# Editing a minibinder against a Bacillota nucleotidyltransferase domain-containing protein

Target sequence: MNEKTALLDALRDGIVRLCAPCRIYVFNQKSSPSGEVTAVKLCVIVPGGDPRETESRLYVQLESDLPFDLLVYTQEEWDRLLQTRLSFARHIRETGRLLYAAD

Starting binder, 80 residues: SNKELKKLVKELKEQVKIFEKLKKKGKDDSPEGKEVIEKLIEIMERIAKLDFKPLQALVAQVDSEIIQKAALKVYIKVYQ

Predicted starting complex, target first:
């Protein structure tokens, strides 16, 4: 276990438990000079449901010492946005870091 | 803030229509076209700070690479 990513690993595991996502990307990360993660922005792709409700539920139920922001998309929304060549979804996929992928 | 968001979305749609008319006249790269793009960016920044997703949905329907590029720069700037 990497001490520098321990808070991020816990946040990832919490998101996985609460909404069973397809994928999680990190699209923005702040780190200390010593390499510790100090804030993140995450894109969470879920199989279905209402992504606004899921986003709210995650903000209410996640217990994290790491400051975070979430963008929650359904897989269907995500796939649709990827069809636009200059979309933020493509930007996240191309420049972000894959934190989690379901089997 | 829902009231402000709806007003800004309406303003954005109006400026998109203005730009599309300029594009049909070949004036998208004119001073008038550039001024509309600057206005679009200003509106998009205000929308993105309130609610990112309505901006994404609207831009996905616009068939203009210039507007799509402007929106992408806004997304990146807001989420830095």

The site centered on the target's 84–87 loop and the helix carrying F88 and H91, flanked by strand residues F27, N28, K41 and L71–Y73 and the charged R52 and E77. The binder met it with helices 3 and 4 and an adjoining loop residue. All structures and binding effects here were computed from a predicted interface, and none was measured.

Each round was compared with the parent, meaning the best design up to then. Edits are always to the binder.

## Round 1: L72R

Binder L72, on helix 4, packed against target F88 and H91. Modeling suggested that with L72R the binder lost much of its affinity. No reliable pose emerged, but burying a charge against those rings was probably costly.

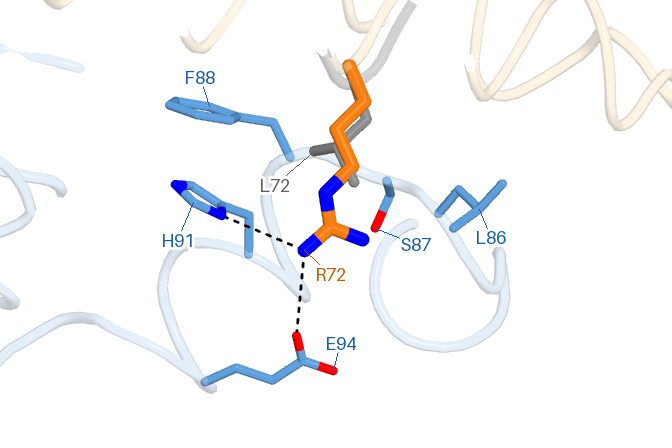
Binder edit L72R near target L86, S87, F88, H91 and E94, with the old side chain gray, the new one orange and target residues blue. Each close-up shows one of several predicted models, with close polar atoms joined by dashes; only those that persist from model to model count as bonds in the text.

## Round 2: Q68H

One turn earlier, binder Q68 rested on target L86. With Q68H, the predicted binding ranked alongside the parent's. Histidine kept that contact, apparently an adequate stand-in for another polar residue of similar reach, but the edit was not kept.

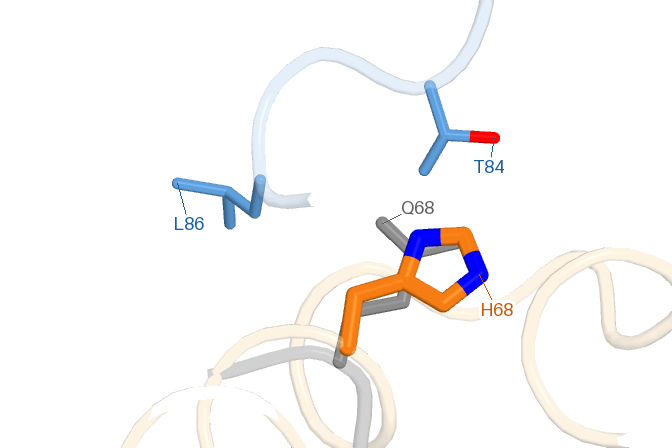
Q68H beside target T84 and L86.

## Round 3: L72Q

This time the binder leucine against target F88 and H91 became glutamine. The predicted advantage went to the parent. The variant could not be placed confidently, and the loss suggested that even an uncharged polar group suited this spot poorly.

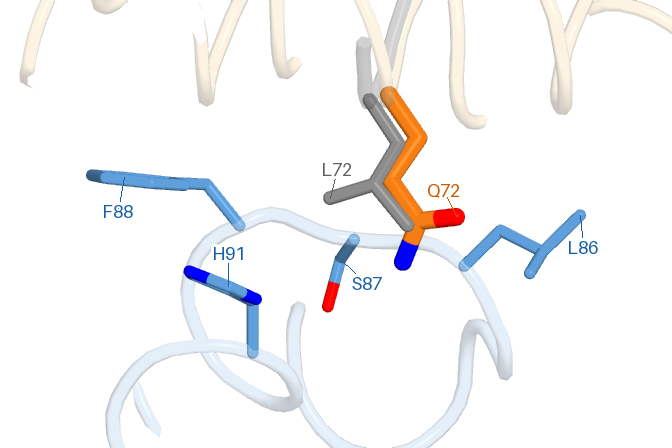
L72Q with target L86, S87, F88 and H91.

## Round 4: L72Y

Tyrosine was next in place of binder L72, the partner of target F88 and H91. It was predicted to impair binding. The pose was uncertain, though a rigid ring with a hydroxyl may not have fit the space leucine filled.

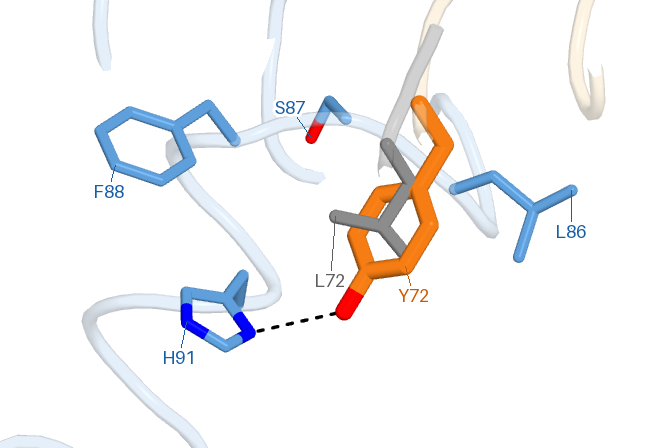
L72Y among target L86, S87, F88 and H91.

## Round 5: Q68V

Binder Q68, lying on target L86, was changed to valine. Incorporating it was expected to reduce affinity sharply, and left no dependable pose. Although hydrophobic, valine is short, β-branched and less comfortable in a helix, any of which could have hurt.

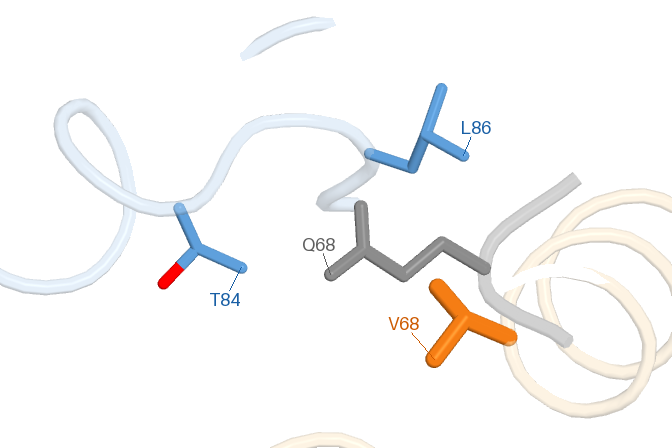
Q68V near target T84 and L86.

## Round 6: E65R

Binder E65, on helix 4, formed a salt bridge with target R85 and packed on L86. Modeling suggested that E65R cost the binder affinity. The complex was unresolved, but replacing an attractive charge pair with two arginines was a plausible cause.

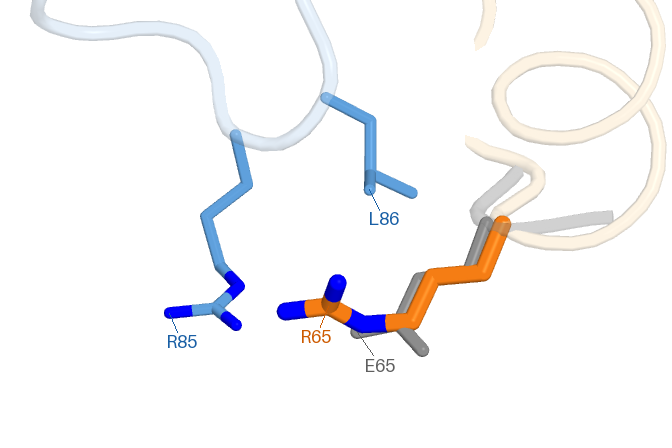
E65R with target R85 and L86.

## Round 7: Q68R and Y79S

Binder Q68 touched target L86. Binder Y79, at the end of helix 4, packed on target F27, K41, L71 and F88 and made a backbone hydrogen bond to N28. With both edits, predicted binding ranked below the parent's. There was no convincing pose, and neither edit was tested alone to assign the blame.

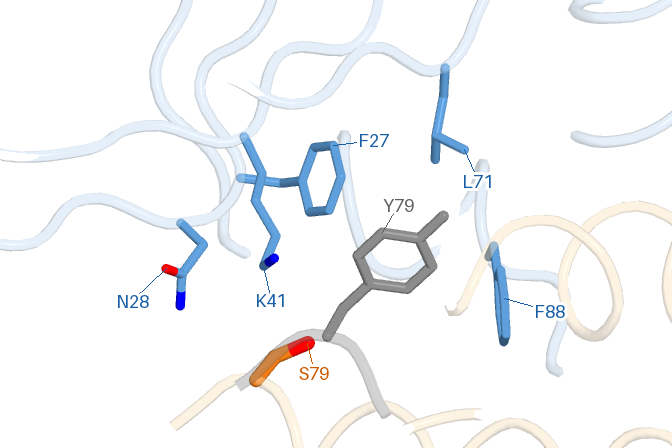
Y79S with target F27, N28, K41, L71 and F88.

## Round 8: K53E and L72F

Binder K53, on helix 3, packed on target R52 and Y73, hydrogen-bonded to the V72 backbone and paired with E77. Binder L72 lay against target F88 and H91. The computed comparison favored the parent by a wide margin, and the variant had no trustworthy pose. An acid facing target E77 and a bulky ring at binder position 72 were both suspects.

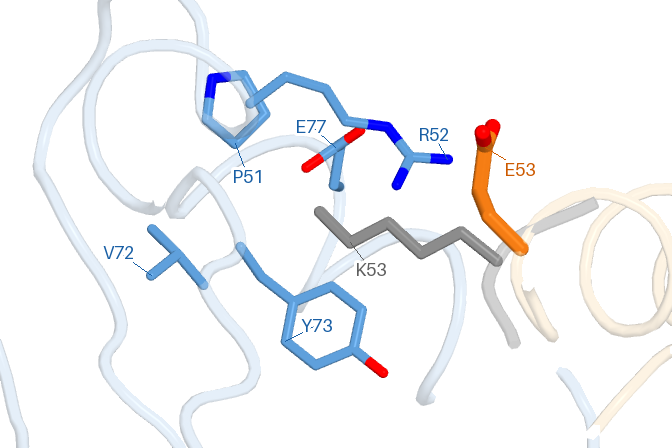
K53E, laid onto the earlier design's pose, with target P51, R52, V72, Y73 and E77.

## Round 9: Y79Q

Glutamine replaced binder Y79, which touched target F27, K41, L71 and F88 and bonded through its backbone to N28. The edit was predicted to improve binding greatly, and this variant became the parent.

Q79 retained target F27, F88 and the N28 bond but stopped packing on K41 and L71, while binder Q56 stopped packing on target Y73. Those losses did not explain the gain. Perhaps a slimmer, flexible side chain let the helix end settle more easily.

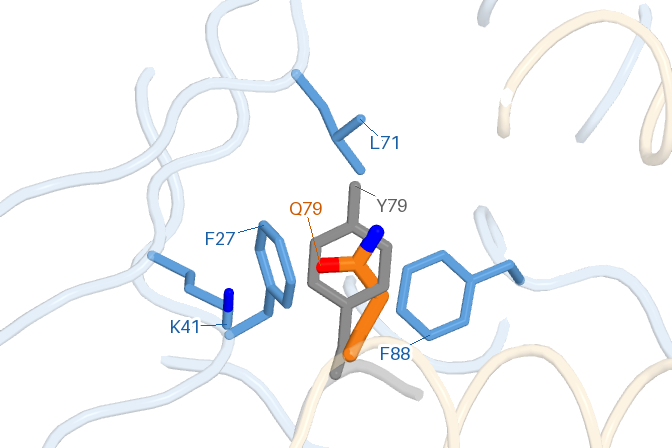
Y79Q with target F27, K41, L71 and F88.

## Round 10: Y75M

Binder Y75, a turn away on helix 4, packed on target F88. Incorporating methionine was expected to boost affinity, so Y75M joined Y79Q in the parent.

M75 still touched target F88, and binder I76 now reached it too. Binder Q56 traded its hydrogen bond to target Y73 for one to the F88 backbone, plus packing on S87. Binder K53 lost its salt bridge to target E77, and binder L72 lost target H91. Flexible methionine may have allowed a closer fit around F88.

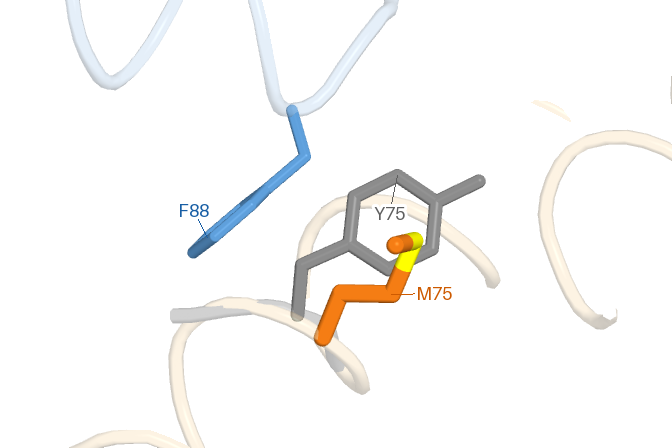
Y75M beside target F88.

## Round 11: D28E

Binder D28 sat in a loop with no consistent target contact. Modeling suggested that the binder retained its affinity with D28E. Glutamate made no steady contact either, as expected of a conservative swap away from the interface, and the parent stayed.

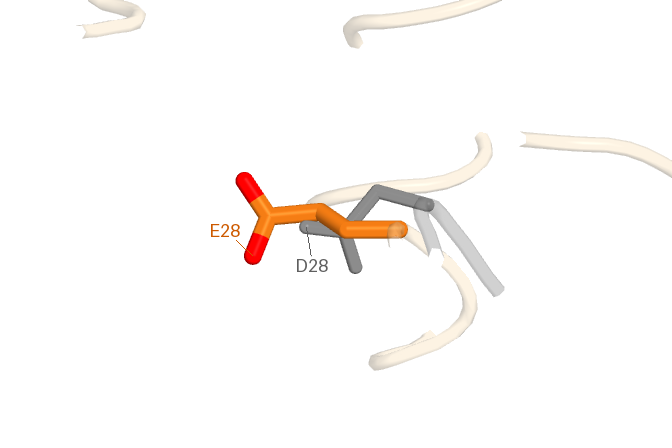
D28E, with no target residue close enough to draw.

## Round 12: D51L and L72V

Binder loop residue D51 formed a salt bridge with target R52, while binder L72 now packed on target L86 and F88. With both edits, predicted binding ranked far below the parent's. No clear pose was found. The pair removed a charge and shortened a packing side chain, and their effects could not be separated.

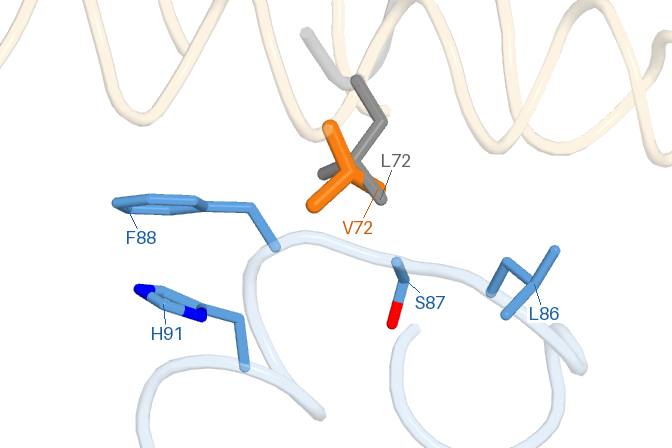
L72V with target L86, S87, F88 and H91.

## Round 13: F52Y

Binder F52, on helix 3, packed against target L71 and F88. Against F52Y, the parent held a large predicted advantage. The variant's pose was unreliable, but since only a hydroxyl was added, this hydrophobic spot probably lacked room or a bonding partner for it.

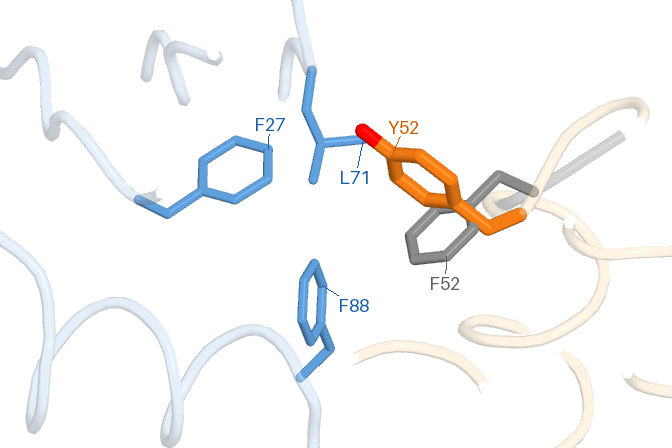
F52Y with target F27, L71 and F88.

## Round 14: Q68K

Binder Q68 only grazed target L86 in this parent. Introducing lysine was predicted to impair binding.

K68 did pack on target L86, and binder K53 regained target E77. However, binder Q56 shifted from target S87 and the F88 backbone to Y73, and binder I76 lost target F88. A positive charge near target R85 may have disturbed the fit.

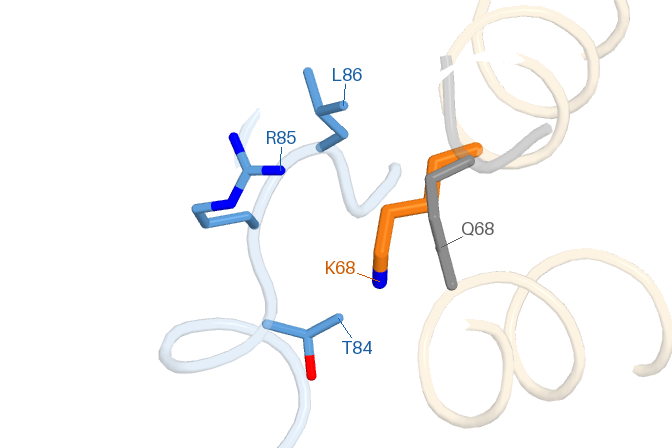
Q68K near target T84, R85 and L86.

## Round 15: E65Q

The amide counterpart replaced binder E65, the salt-bridge partner of target R85. This was expected to reduce affinity substantially.

Q65 had no lasting target contact. Among other shifts, binder Q56 lost target S87 and binder I76 lost target F88. Glutamine nearly matches glutamate in shape, so together with E65R this pointed to a need for the negative charge.

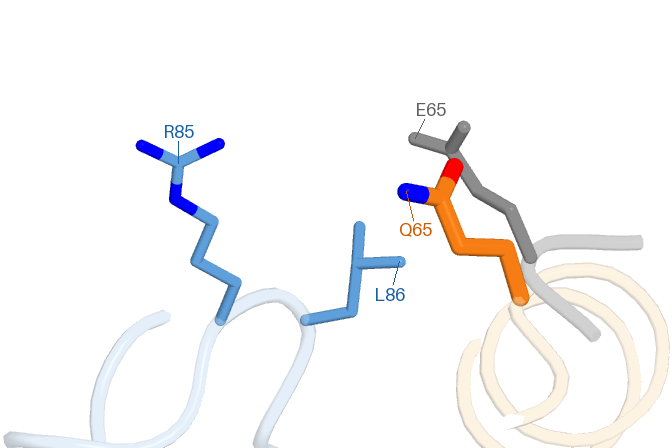
E65Q beside target R85 and L86.

## Round 16: K53M

Binder K53 hydrogen-bonded to the backbone of target V72 and packed on Y73. Modeling suggested a large loss of affinity with K53M.

M53 merely brushed target R52, and binder Q56 moved from target S87 and F88 toward Y73. Methionine has a similar chain but no ammonium group, so the missing backbone bond was a likely cause.

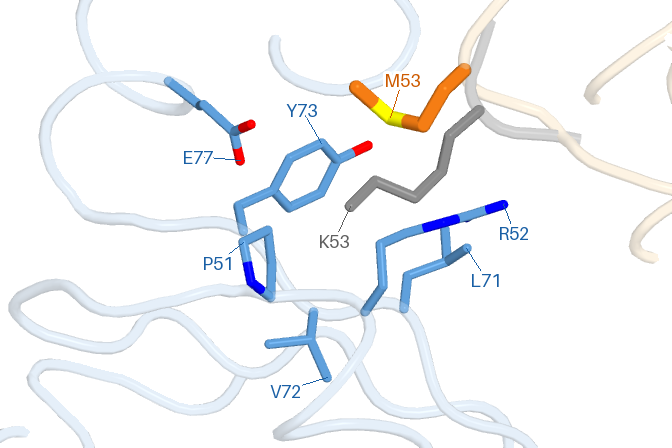
K53M with target P51, R52, L71, V72, Y73 and E77.

## Round 17: F52Y and K53M

These edits were combined, altering both the binder's ring against target L71 and F88 and its lysine against target V72 and Y73. Predicted binding ranked far below the parent's, with no well-defined pose. Each had been strongly disfavored alone, and neither rescued the other.

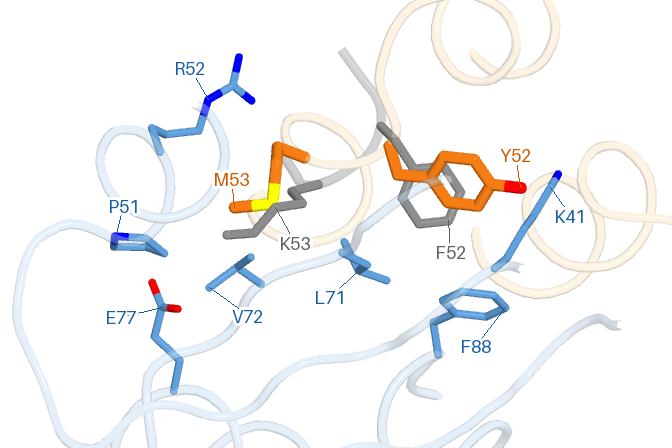
K53M and F52Y with target K41, P51, R52, L71, V72, E77 and F88.

## Round 18: D51Q

Binder D51, paired with target R52, was changed to glutamine. The predicted result was a tie, and the parent stayed.

Q51 made no steady contact, but binder K53 regained target E77, and binder Q56 swapped target S87 and F88 for Y73. The D51 salt bridge thus seemed dispensable or compensated. That hinted at L72V as the problem in round 12, although leucine at 51 was never tested alone.

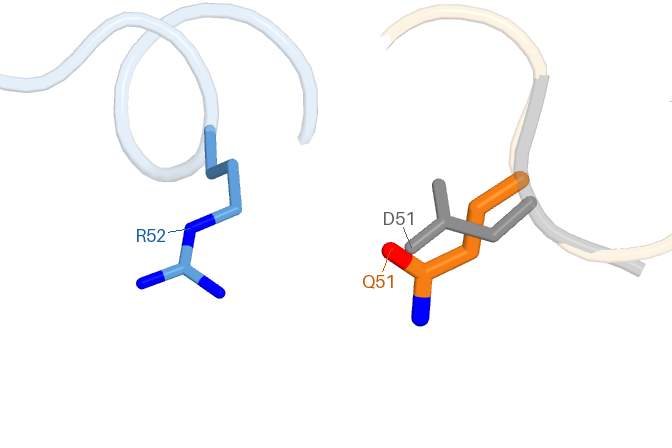
D51Q beside target R52.

## Round 19: I41S and Q56D

Binder I41, on helix 2, had no steady target contact. Binder Q56, on helix 3, hydrogen-bonded to the backbone of target L86 and F88 and packed on S87. Together, the edits were predicted to improve binding, and both were kept.

S41 also stayed off the target. D56 packed on target L81, S87 and F88 and hydrogen-bonded to the backbone of F88 and A89. Binder K53 regained target E77, binder A60 reached target T84, and binder E65 packed on target L86. Aspartate is well suited to accepting bonds from backbone NH groups at the start of a helix, which may explain the gain, but neither edit was isolated.

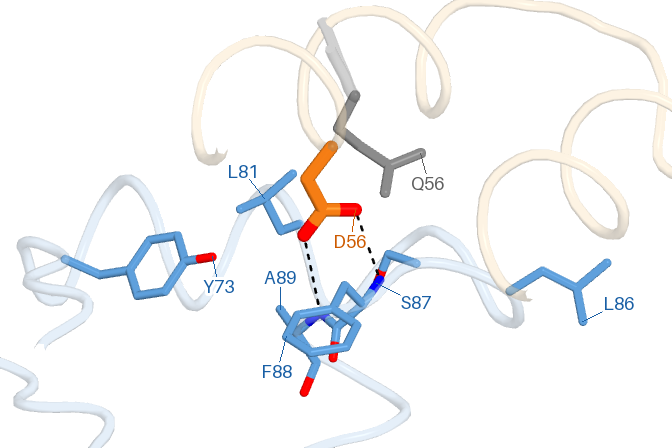
Q56D with target Y73, L81, L86, S87, F88 and A89.

## The final design

The best design overall carried I41S, Q56D, Y75M and Y79Q. It had a confidently modeled interface and was predicted to bind far better than the starting design.

Final sequence: SNKELKKLVKELKEQVKIFEKLKKKGKDDSPEGKEVIEKLSEIMERIAKLDFKPLDALVAQVDSEIIQKAALKVMIKVQQ

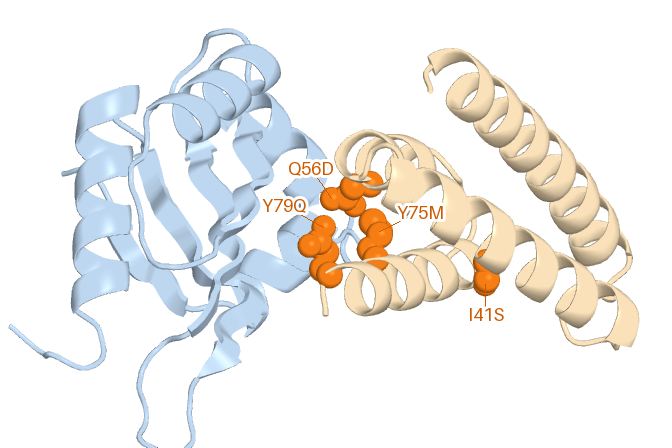
The final complex, with the target pale blue, the binder pale orange and the side chains that differ from the start as orange spheres.

## What this target wants from a binder

The predictions favored a close, largely hydrophobic fit around target F88, which binder F52, D56, L72, M75, I76 and Q79 all touched. They favored phenylalanine over tyrosine at binder position 52 and leucine over arginine, glutamine or tyrosine at 72. At 75 and 79, flexible methionine and glutamine, respectively, were preferred to tyrosine.

For polar anchors, they favored an acid at binder position 65 facing target R85, and a lysine at 53 reaching the target's V72 backbone. Aspartate at 56, bonded to the backbone of target F88 and A89, looked useful, with the caveat that it arrived alongside I41S.

Binder position 68 tolerated glutamine or histidine, while 51 accepted glutamine and 28 accepted glutamate. The predictions argued against valine or lysine at 68, removing the charge at 53 or 65, and putting tyrosine at any of positions 52, 72, 75 and 79 around target F88.